# Side-chain replacements in a minibinder for HypA

The target is the hydrogenase maturation factor HypA from Desulfurobacteriaceae.

Target sequence: MHETSIAIGFLQSLSELAEKENAKKITKVRVRIGKLSGIVIESFQFAFDTLKEEYEKLKSAELLIEELPVKYKCNDCEMEFETDSVYFPECPKCGSINLSLISGEELEVVDVEIEV

Starting binder sequence: GLADLVRAIEEVIEQTREQIRLASRPADRPPRRKFELVLNLLIDLREIVRNAPESELEFLALRFLIIEKRFIEFVEEFRIHRILHN

Computed backbone of the complex, before any changes:
């Protein structure tokens, strides 16, 4: 659903960056997207690849997505663990529900490569 | 205007749903997935257009035409797929 709106805003931001840097074009964009972000990776990739045609400096940009797992740290025993569960996760070592989320909600740009 | 653009999007949505229905065999899963992706883009765009000011008409129409081009390409790919996987 919202992947199209996110992609449009992202492409607009990249276009503005290219103009500010006086780039000829953007060639690669690397992003990290967490599993808890609510973003369907394939849909976001397709939206980006389809709609980038609107932007002269982005037409050949390659979007590289790294999907990050859901990862917690137990505040009681310090164990770090990954989980596929989104329903009341518990520490696999001690059973605690006192957990801090380490990764899984990311939507961030790691790197943008340009051609000047 | 914007109302005409919504109707145009809705026509391609219906055409895309028909292609999904036609892509019913297990071997059709790859082309069916491509139509599902286009359908998601079209449904999202329709909602954006419904809530947009008139001043955005040209930008939204361009986005629609870009998406429609992808749909047309996938229809041709599926036609060839059906010939090759009869």
């Amino acid at each position: 659903m919202h992947e199209t709106s996110i992609a449009i805003g992202f492409l607009q931001s990249l276009s503005e960056l290219a103009e500010k840097e006086n780039a000829k074009k953007i060639t690669k964009v690397r992003v990290r997207i967490g599993k808890l972000s609510g973003i369907v990776i394939e849909s976001f990739q397709f939206a980006f690849d389809t709609l980038k045609e609107e932007y002269e400096k982005l037409k050949s940009a390659e979007l590289l997505i790294e999907e990050l797992p859901v990862k917690y740290k137990c505040n009681d025993c310090e164990m770090e663990f990954e989980t596929d569960s989104v329903y009341f996760p518990e520490c696999p070592k001690c059973g605690s529900i006192n957990l801090s989320l380490i990764s899984g909600e990311e939507l961030e740009v790691v790197d943008v490569e340009i051609e000047v | 205007g914007l109302a005409d653009l919504v109707r145009a999007i809705e026509e391609v949505i219906e055409q895309t749903r028909e292609q999904i229905r036609l892509a019913s065999r297990p071997a059709d899963r790859p082309p069916r997935r491509k139509f599902e992706l286009v359908l998601n883009l079209l449904i999202d765009l329709r909602e954006i257009v419904r809530n947009a000011p008139e001043s955005e008409l040209e930008f939204l129409a361009l986005r629609f035409l870009i998406i429609e081009k992808r749909f047309i390409e996938f229809v041709e790919e599926f036609r060839i797929h059906r010939i090759l996987h009869n």

All structures and binding effects described here are computed predictions, and none has been measured.

## Arginine 70 to phenylalanine

What does an aromatic ring do at position 70, in the binder's third helix? Predicted binding is reduced. Arg70 only grazes target Phe46 and Thr50, and the mutant cannot be placed reliably on HypA, so contacts do not explain the loss. The starting design remains the parent, on which the next mutant is built.

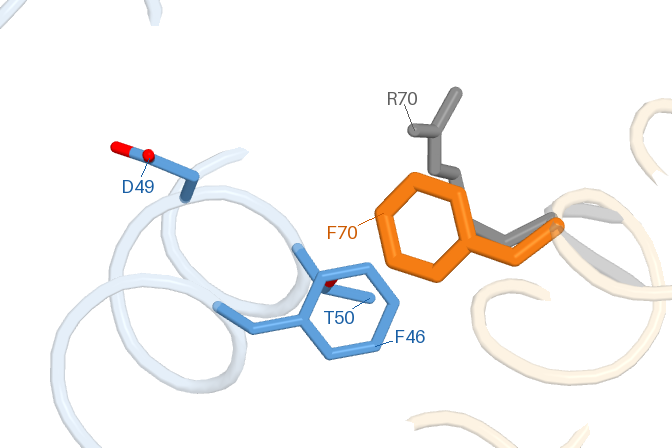
Arginine 70 to phenylalanine, overlaid on the parent's pose, with the old side chain gray, the new one orange, and target Phe46, Asp49 and Thr50 blue. Each close-up shows one of several predicted models, with close polar atoms joined by dashes; the discussion ignores those that don't recur across predictions.

## Leucine 37 to tyrosine

How does the binder fare with tyrosine in place of Leu37, in helix 2? It ranks worse than the parent. Leu37 rests against target Glu42 and Phe46, whereas the mutant's position on HypA is uncertain. The larger, more polar ring may fit this spot poorly.

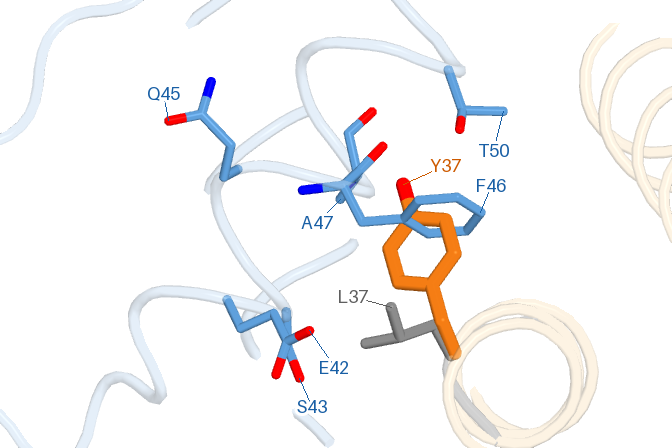
Leucine 37 to tyrosine, overlaid on the parent's pose near target Glu42, Ser43 and Phe46.

## Arginine 63 to histidine

What follows when Arg63, in binder helix 3, becomes histidine? Predicted affinity increases greatly, and this mutant becomes the parent.

Both side chains lie against target Ile8 and Leu51. Histidine gives up arginine's salt bridge to target Glu54, but touches target Tyr55 and hydrogen-bonds to it. Elsewhere, binder Phe59 reaches target Ile8, and binder Lys69 forms a salt bridge with target Glu53. A compact, largely uncharged residue probably suits this hydrophobic patch better than a long, charged one.

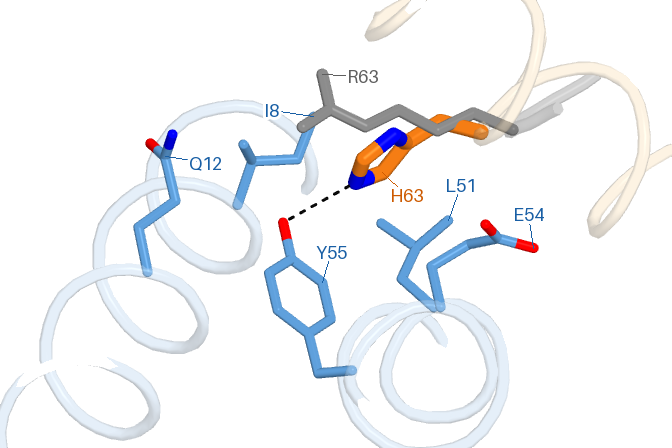
Arginine 63 to histidine among target Ile8, Leu51, Glu54 and Tyr55.

## Isoleucine 48 to glutamate and histidine 63 to leucine

What if the binder takes Glu48 in helix 2 together with Leu63 in helix 3? The result is a predicted loss, so the parent stays.

Ile48 touches target Thr4 and Ser5, while glutamate meets only Ser5, adding a hydrogen bond. Leu63 keeps target Ile8 and Leu51 but exchanges Tyr55 for Glu54, and binder Phe59 shifts from target Ile8 to Tyr55. Partly burying a new charge could be costly, though this pair alone cannot assign the blame.

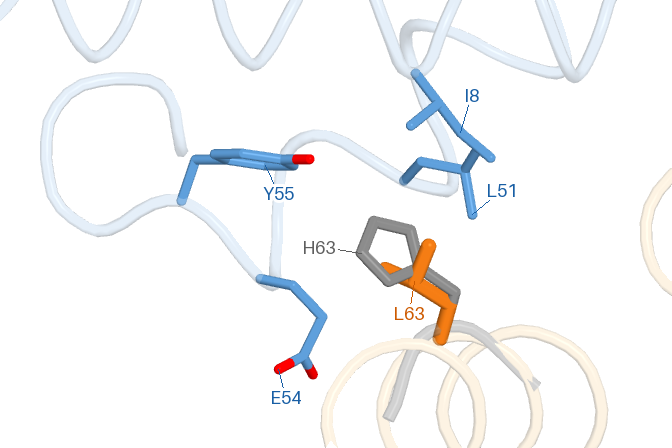
Histidine 63 to leucine beside target Ile8, Leu51, Glu54 and Tyr55.

## Arginine 33 to tyrosine

How does tyrosine compare with Arg33, in binder helix 2? Predicted affinity decreases. The salt bridge to target Glu42 becomes a hydrogen bond, binder Leu37 loses touch with that glutamate, and binder Lys69 no longer pairs with target Glu53. These combined losses may explain the result in this parent, which keeps its arginine.

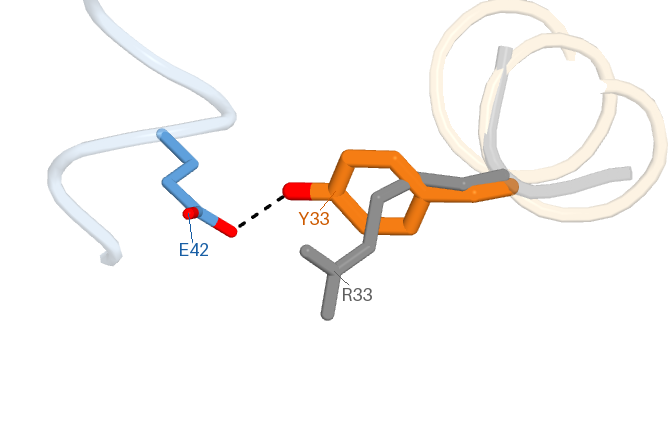
Arginine 33 to tyrosine next to target Glu42.

## Phenylalanine 59 to serine and histidine 63 to tryptophan

What comes of pairing a small Ser59 with a large Trp63 in binder helix 3? The mutant ranks far worse and is set aside.

Phe59 covers target Ile8 and Gln12, whereas serine makes no lasting contact. Trp63 still meets target Ile8 and Leu51 and adds Glu54, but loses Tyr55. The salt bridge from binder Lys69 to target Glu53 also goes. Lost hydrophobic cover, crowding by tryptophan, or both could be responsible.

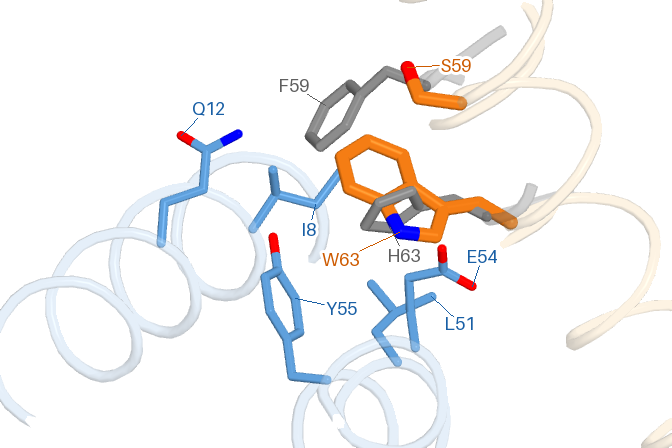
Phenylalanine 59 to serine and histidine 63 to tryptophan, with target Ile8, Gln12, Leu51, Glu54 and Tyr55.

## Isoleucine 67 to tyrosine

What is the effect of tyrosine at position 67 of binder helix 3? Predicted binding is sharply reduced. Ile67 makes a hydrophobic contact with target Leu51, and no trustworthy arrangement emerges for the mutant complex. The site plausibly lacks room for a ring carrying a hydroxyl, and isoleucine stays.

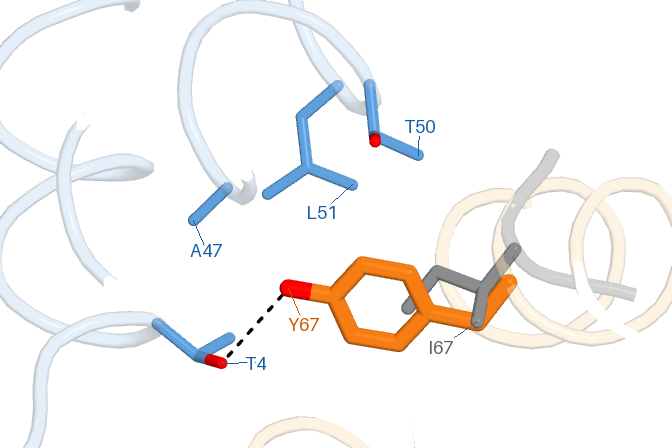
Isoleucine 67 to tyrosine near target Thr4, Ala47, Thr50 and Leu51.

## Lysine 69 to isoleucine and arginine 70 to methionine

What happens when these positive neighbours in binder helix 3 become the nonpolar Ile69 and Met70? There is a large predicted loss, and neither replacement is kept.

In the parent, Lys69 pairs with target Glu53 and Arg70 leans on target Thr50. The mutant's placement is too uncertain to read. Removing positive charge beside an acidic stretch of HypA may be the cause, but the replacements cannot be judged separately.

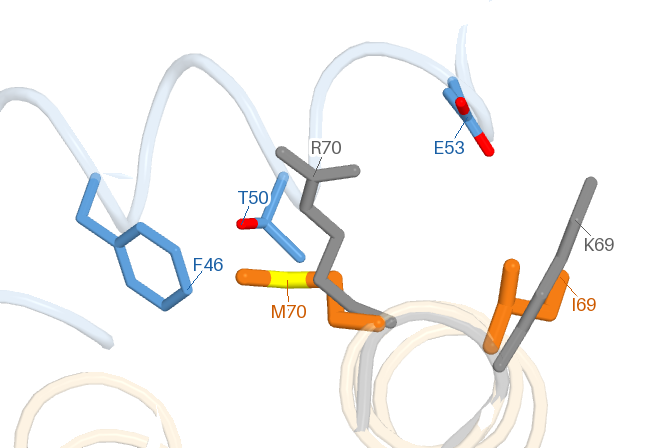
Lysine 69 to isoleucine and arginine 70 to methionine, overlaid on the parent's pose by target Phe46, Thr50 and Glu53.

## Leucine 62 to arginine

What does a positive charge do at position 62 of binder helix 3? Predicted binding is improved, and Arg62 is carried forward. Leucine lies against target Glu54 with nothing to offer its carboxylate. Arginine preserves that contact and adds a salt bridge, the likely source of the gain.

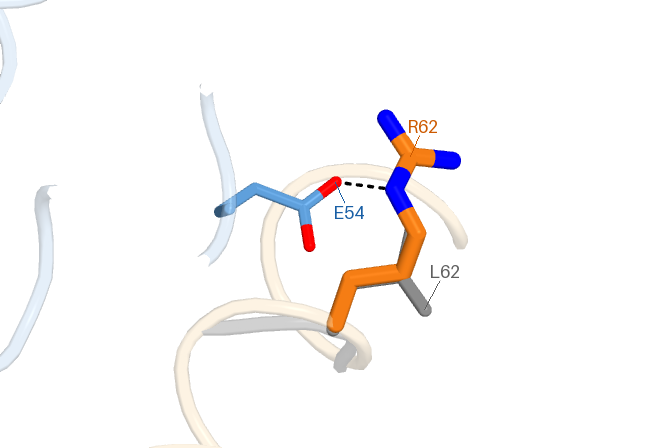
Leucine 62 to arginine beside target Glu54.

## Arginine 79 to lysine

Does it matter whether arginine or lysine occupies position 79 of binder helix 3? Predicted binding is essentially unchanged. Neither side chain engages HypA consistently, and the charge is the same, which fits the lack of effect. The parent retains Arg79.

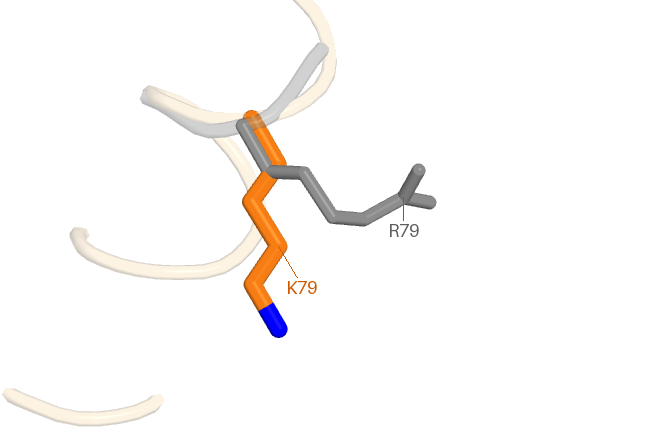
Arginine 79 to lysine, with no target residue near enough to draw.

## Aspartate 44 to tyrosine

How does the design respond when Asp44, in binder helix 2, becomes tyrosine? Predicted affinity decreases steeply, so aspartate stays.

Asp44 sits near the like charge of target Glu3, but it also touches and hydrogen-bonds to target Thr4. Tyrosine lies against target His2 instead. Binder Leu41 gains packing with target Thr4, while binder Arg70 parts from target Thr50. A short hydrogen-bond acceptor seems to fit here well enough to outweigh the nearby repulsion.

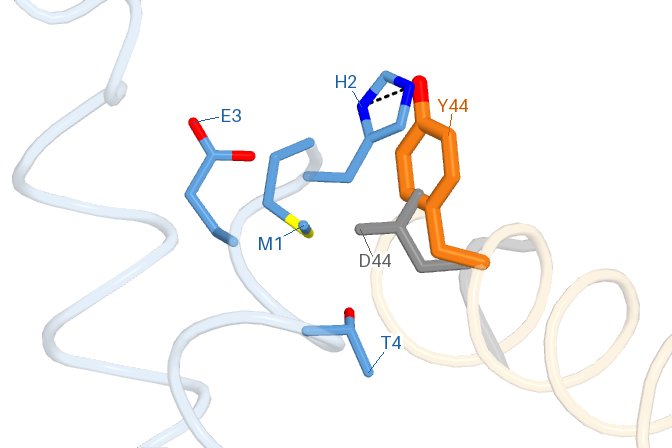
Aspartate 44 to tyrosine, with target Met1, His2, Glu3 and Thr4.

## Isoleucine 66 to leucine

What does exchanging Ile66 for its isomer leucine do in binder helix 3? It brings a predicted gain, making this mutant the parent.

Both residues touch target Glu53 and Glu54, but leucine meets target Leu51 in place of Thr50. Its different branching may allow a better hydrophobic fit. The gain comes even though binder Leu41 leaves target Thr50 and binder Asp44 loses its hydrogen bond to target Thr4.

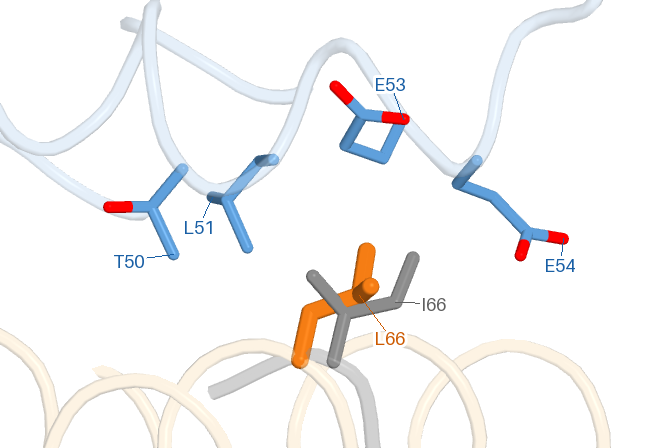
Isoleucine 66 to leucine among target Thr50, Leu51, Glu53 and Glu54.

## Histidine 63 to leucine

How does Leu63 fare as the only replacement in the binder? The mutant ranks about level with the parent, which keeps histidine.

Leucine holds on to target Ile8, Leu51 and Glu54 but loses Tyr55, including the hydrogen bond. Binder Asp44 regains its hydrogen bond to target Thr4, and binder Phe59 reaches target Glu54. Binder Leu41 recovers target Thr50 while losing a backbone hydrogen bond to Thr4. The bond to Tyr55 thus appears dispensable, or is offset by these shifts.

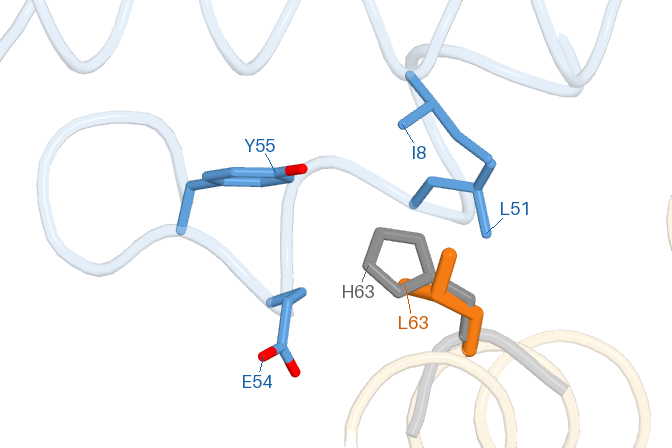
Histidine 63 to leucine, surrounded by target Ile8, Leu51, Glu54 and Tyr55.

## Phenylalanine 74 to valine

What if Phe74, in binder helix 3, shrinks to valine? Predicted affinity holds roughly steady, and the parent is retained. The ring's contact with target Phe46 disappears, and valine forms no persistent substitute. Possible compensation comes from binder Leu41 touching target Thr50, and from hydrogen bonds joining binder Asp44 to target Thr4 and binder Arg70 to target Thr50.

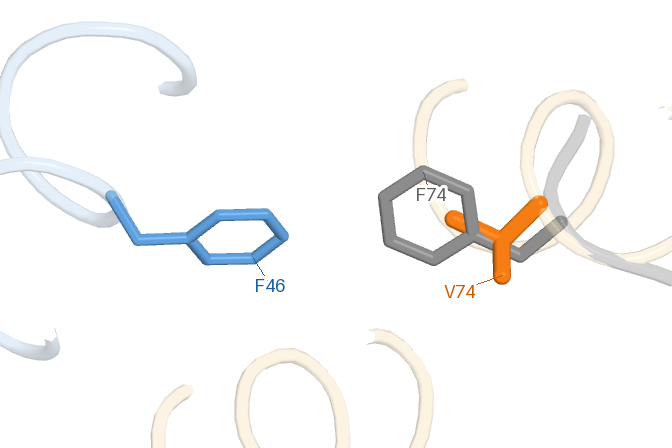
Phenylalanine 74 to valine next to target Phe46.

## Arginine 33 to tyrosine, with Arg62 and Leu66 present

What does Tyr33 do in helix 2 now that the binder carries Arg62 and Leu66? Predicted binding is about the same, and the replacement is not adopted. Tyrosine loses the salt bridge to target Glu42 but still rests against that residue. This time no contacts are lost elsewhere, which may be why the same replacement fares differently in a different parent.

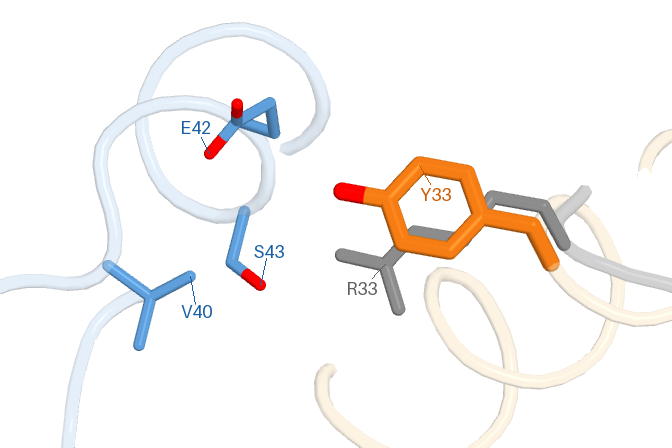
Arginine 33 to tyrosine near target Val40, Glu42 and Ser43.

## Leucine 41 to alanine and histidine 63 to leucine

What results from combining Ala41 in binder helix 2 with Leu63 in helix 3? The mutant ranks better, and both replacements are kept.

Leu41 touches target Phe46 and Ala47 and has a backbone hydrogen bond to Thr4, while alanine retains only Phe46. Leu63 again gives up target Tyr55 and keeps Ile8, Leu51 and Glu54. Binder Asp44 regains its hydrogen bond to target Thr4 as binder Ile48 leaves that residue, and binder Phe59 moves from target Ile8 to Glu54.

Leu63 alone makes little difference in this same parent, so the gain points to Ala41, at least alongside Leu63. A smaller side chain may let helix 2 settle more comfortably, although the contacts do not establish this.

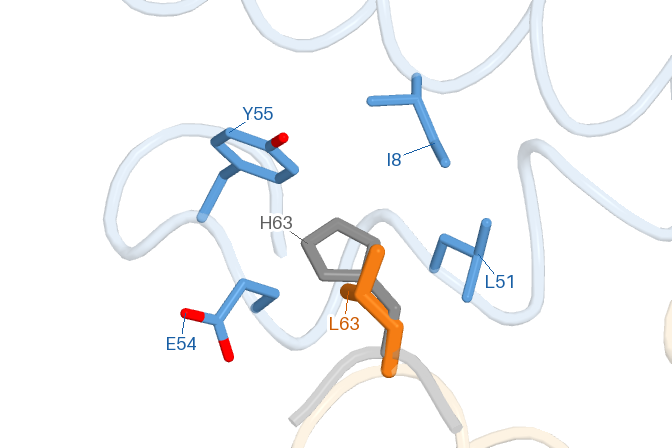
Histidine 63 to leucine in the double mutant, with target Ile8, Leu51, Glu54 and Tyr55.

## The design with Ala41, Arg62, Leu63 and Leu66

This last mutant is the best of the series. It ranks far better than the starting design, and its interface is predicted with confidence.

Final binder sequence: GLADLVRAIEEVIEQTREQIRLASRPADRPPRRKFELVLNALIDLREIVRNAPESELEFLARLFLLIEKRFIEFVEEFRIHRILHN

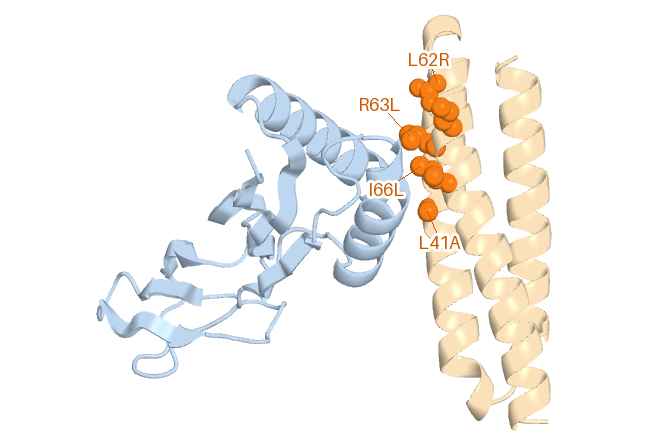
The whole final complex, with the target pale blue, the binder pale orange and the side chains that differ from the start as orange spheres.

## What HypA wants from a binder

On binder helix 3, the predictions favor medium-sized, uncharged side chains around target Leu51 and Ile8: leucine or histidine at 63, leucine at 66 and isoleucine at 67. They also favor positive charge beside that patch, with binder Arg62 pairing with target Glu54, and binder Lys69 and Arg70 left in place.

On binder helix 2, they favor Leu37 and, in the company of Leu63, a small Ala41, both against target Phe46. Binder position 44 suits a short aspartate that can hydrogen-bond to target Thr4. Binder positions 74 and 79 tolerate the replacements tried, while tolerance at 33 depends on the parent.

The predictions argue against tyrosine at binder positions 37, 44 and 67, phenylalanine at 70 and arginine at 63. They also disfavor Glu48 with Leu63, Ser59 with Trp63, and stripping the positive charges from 69 and 70 together.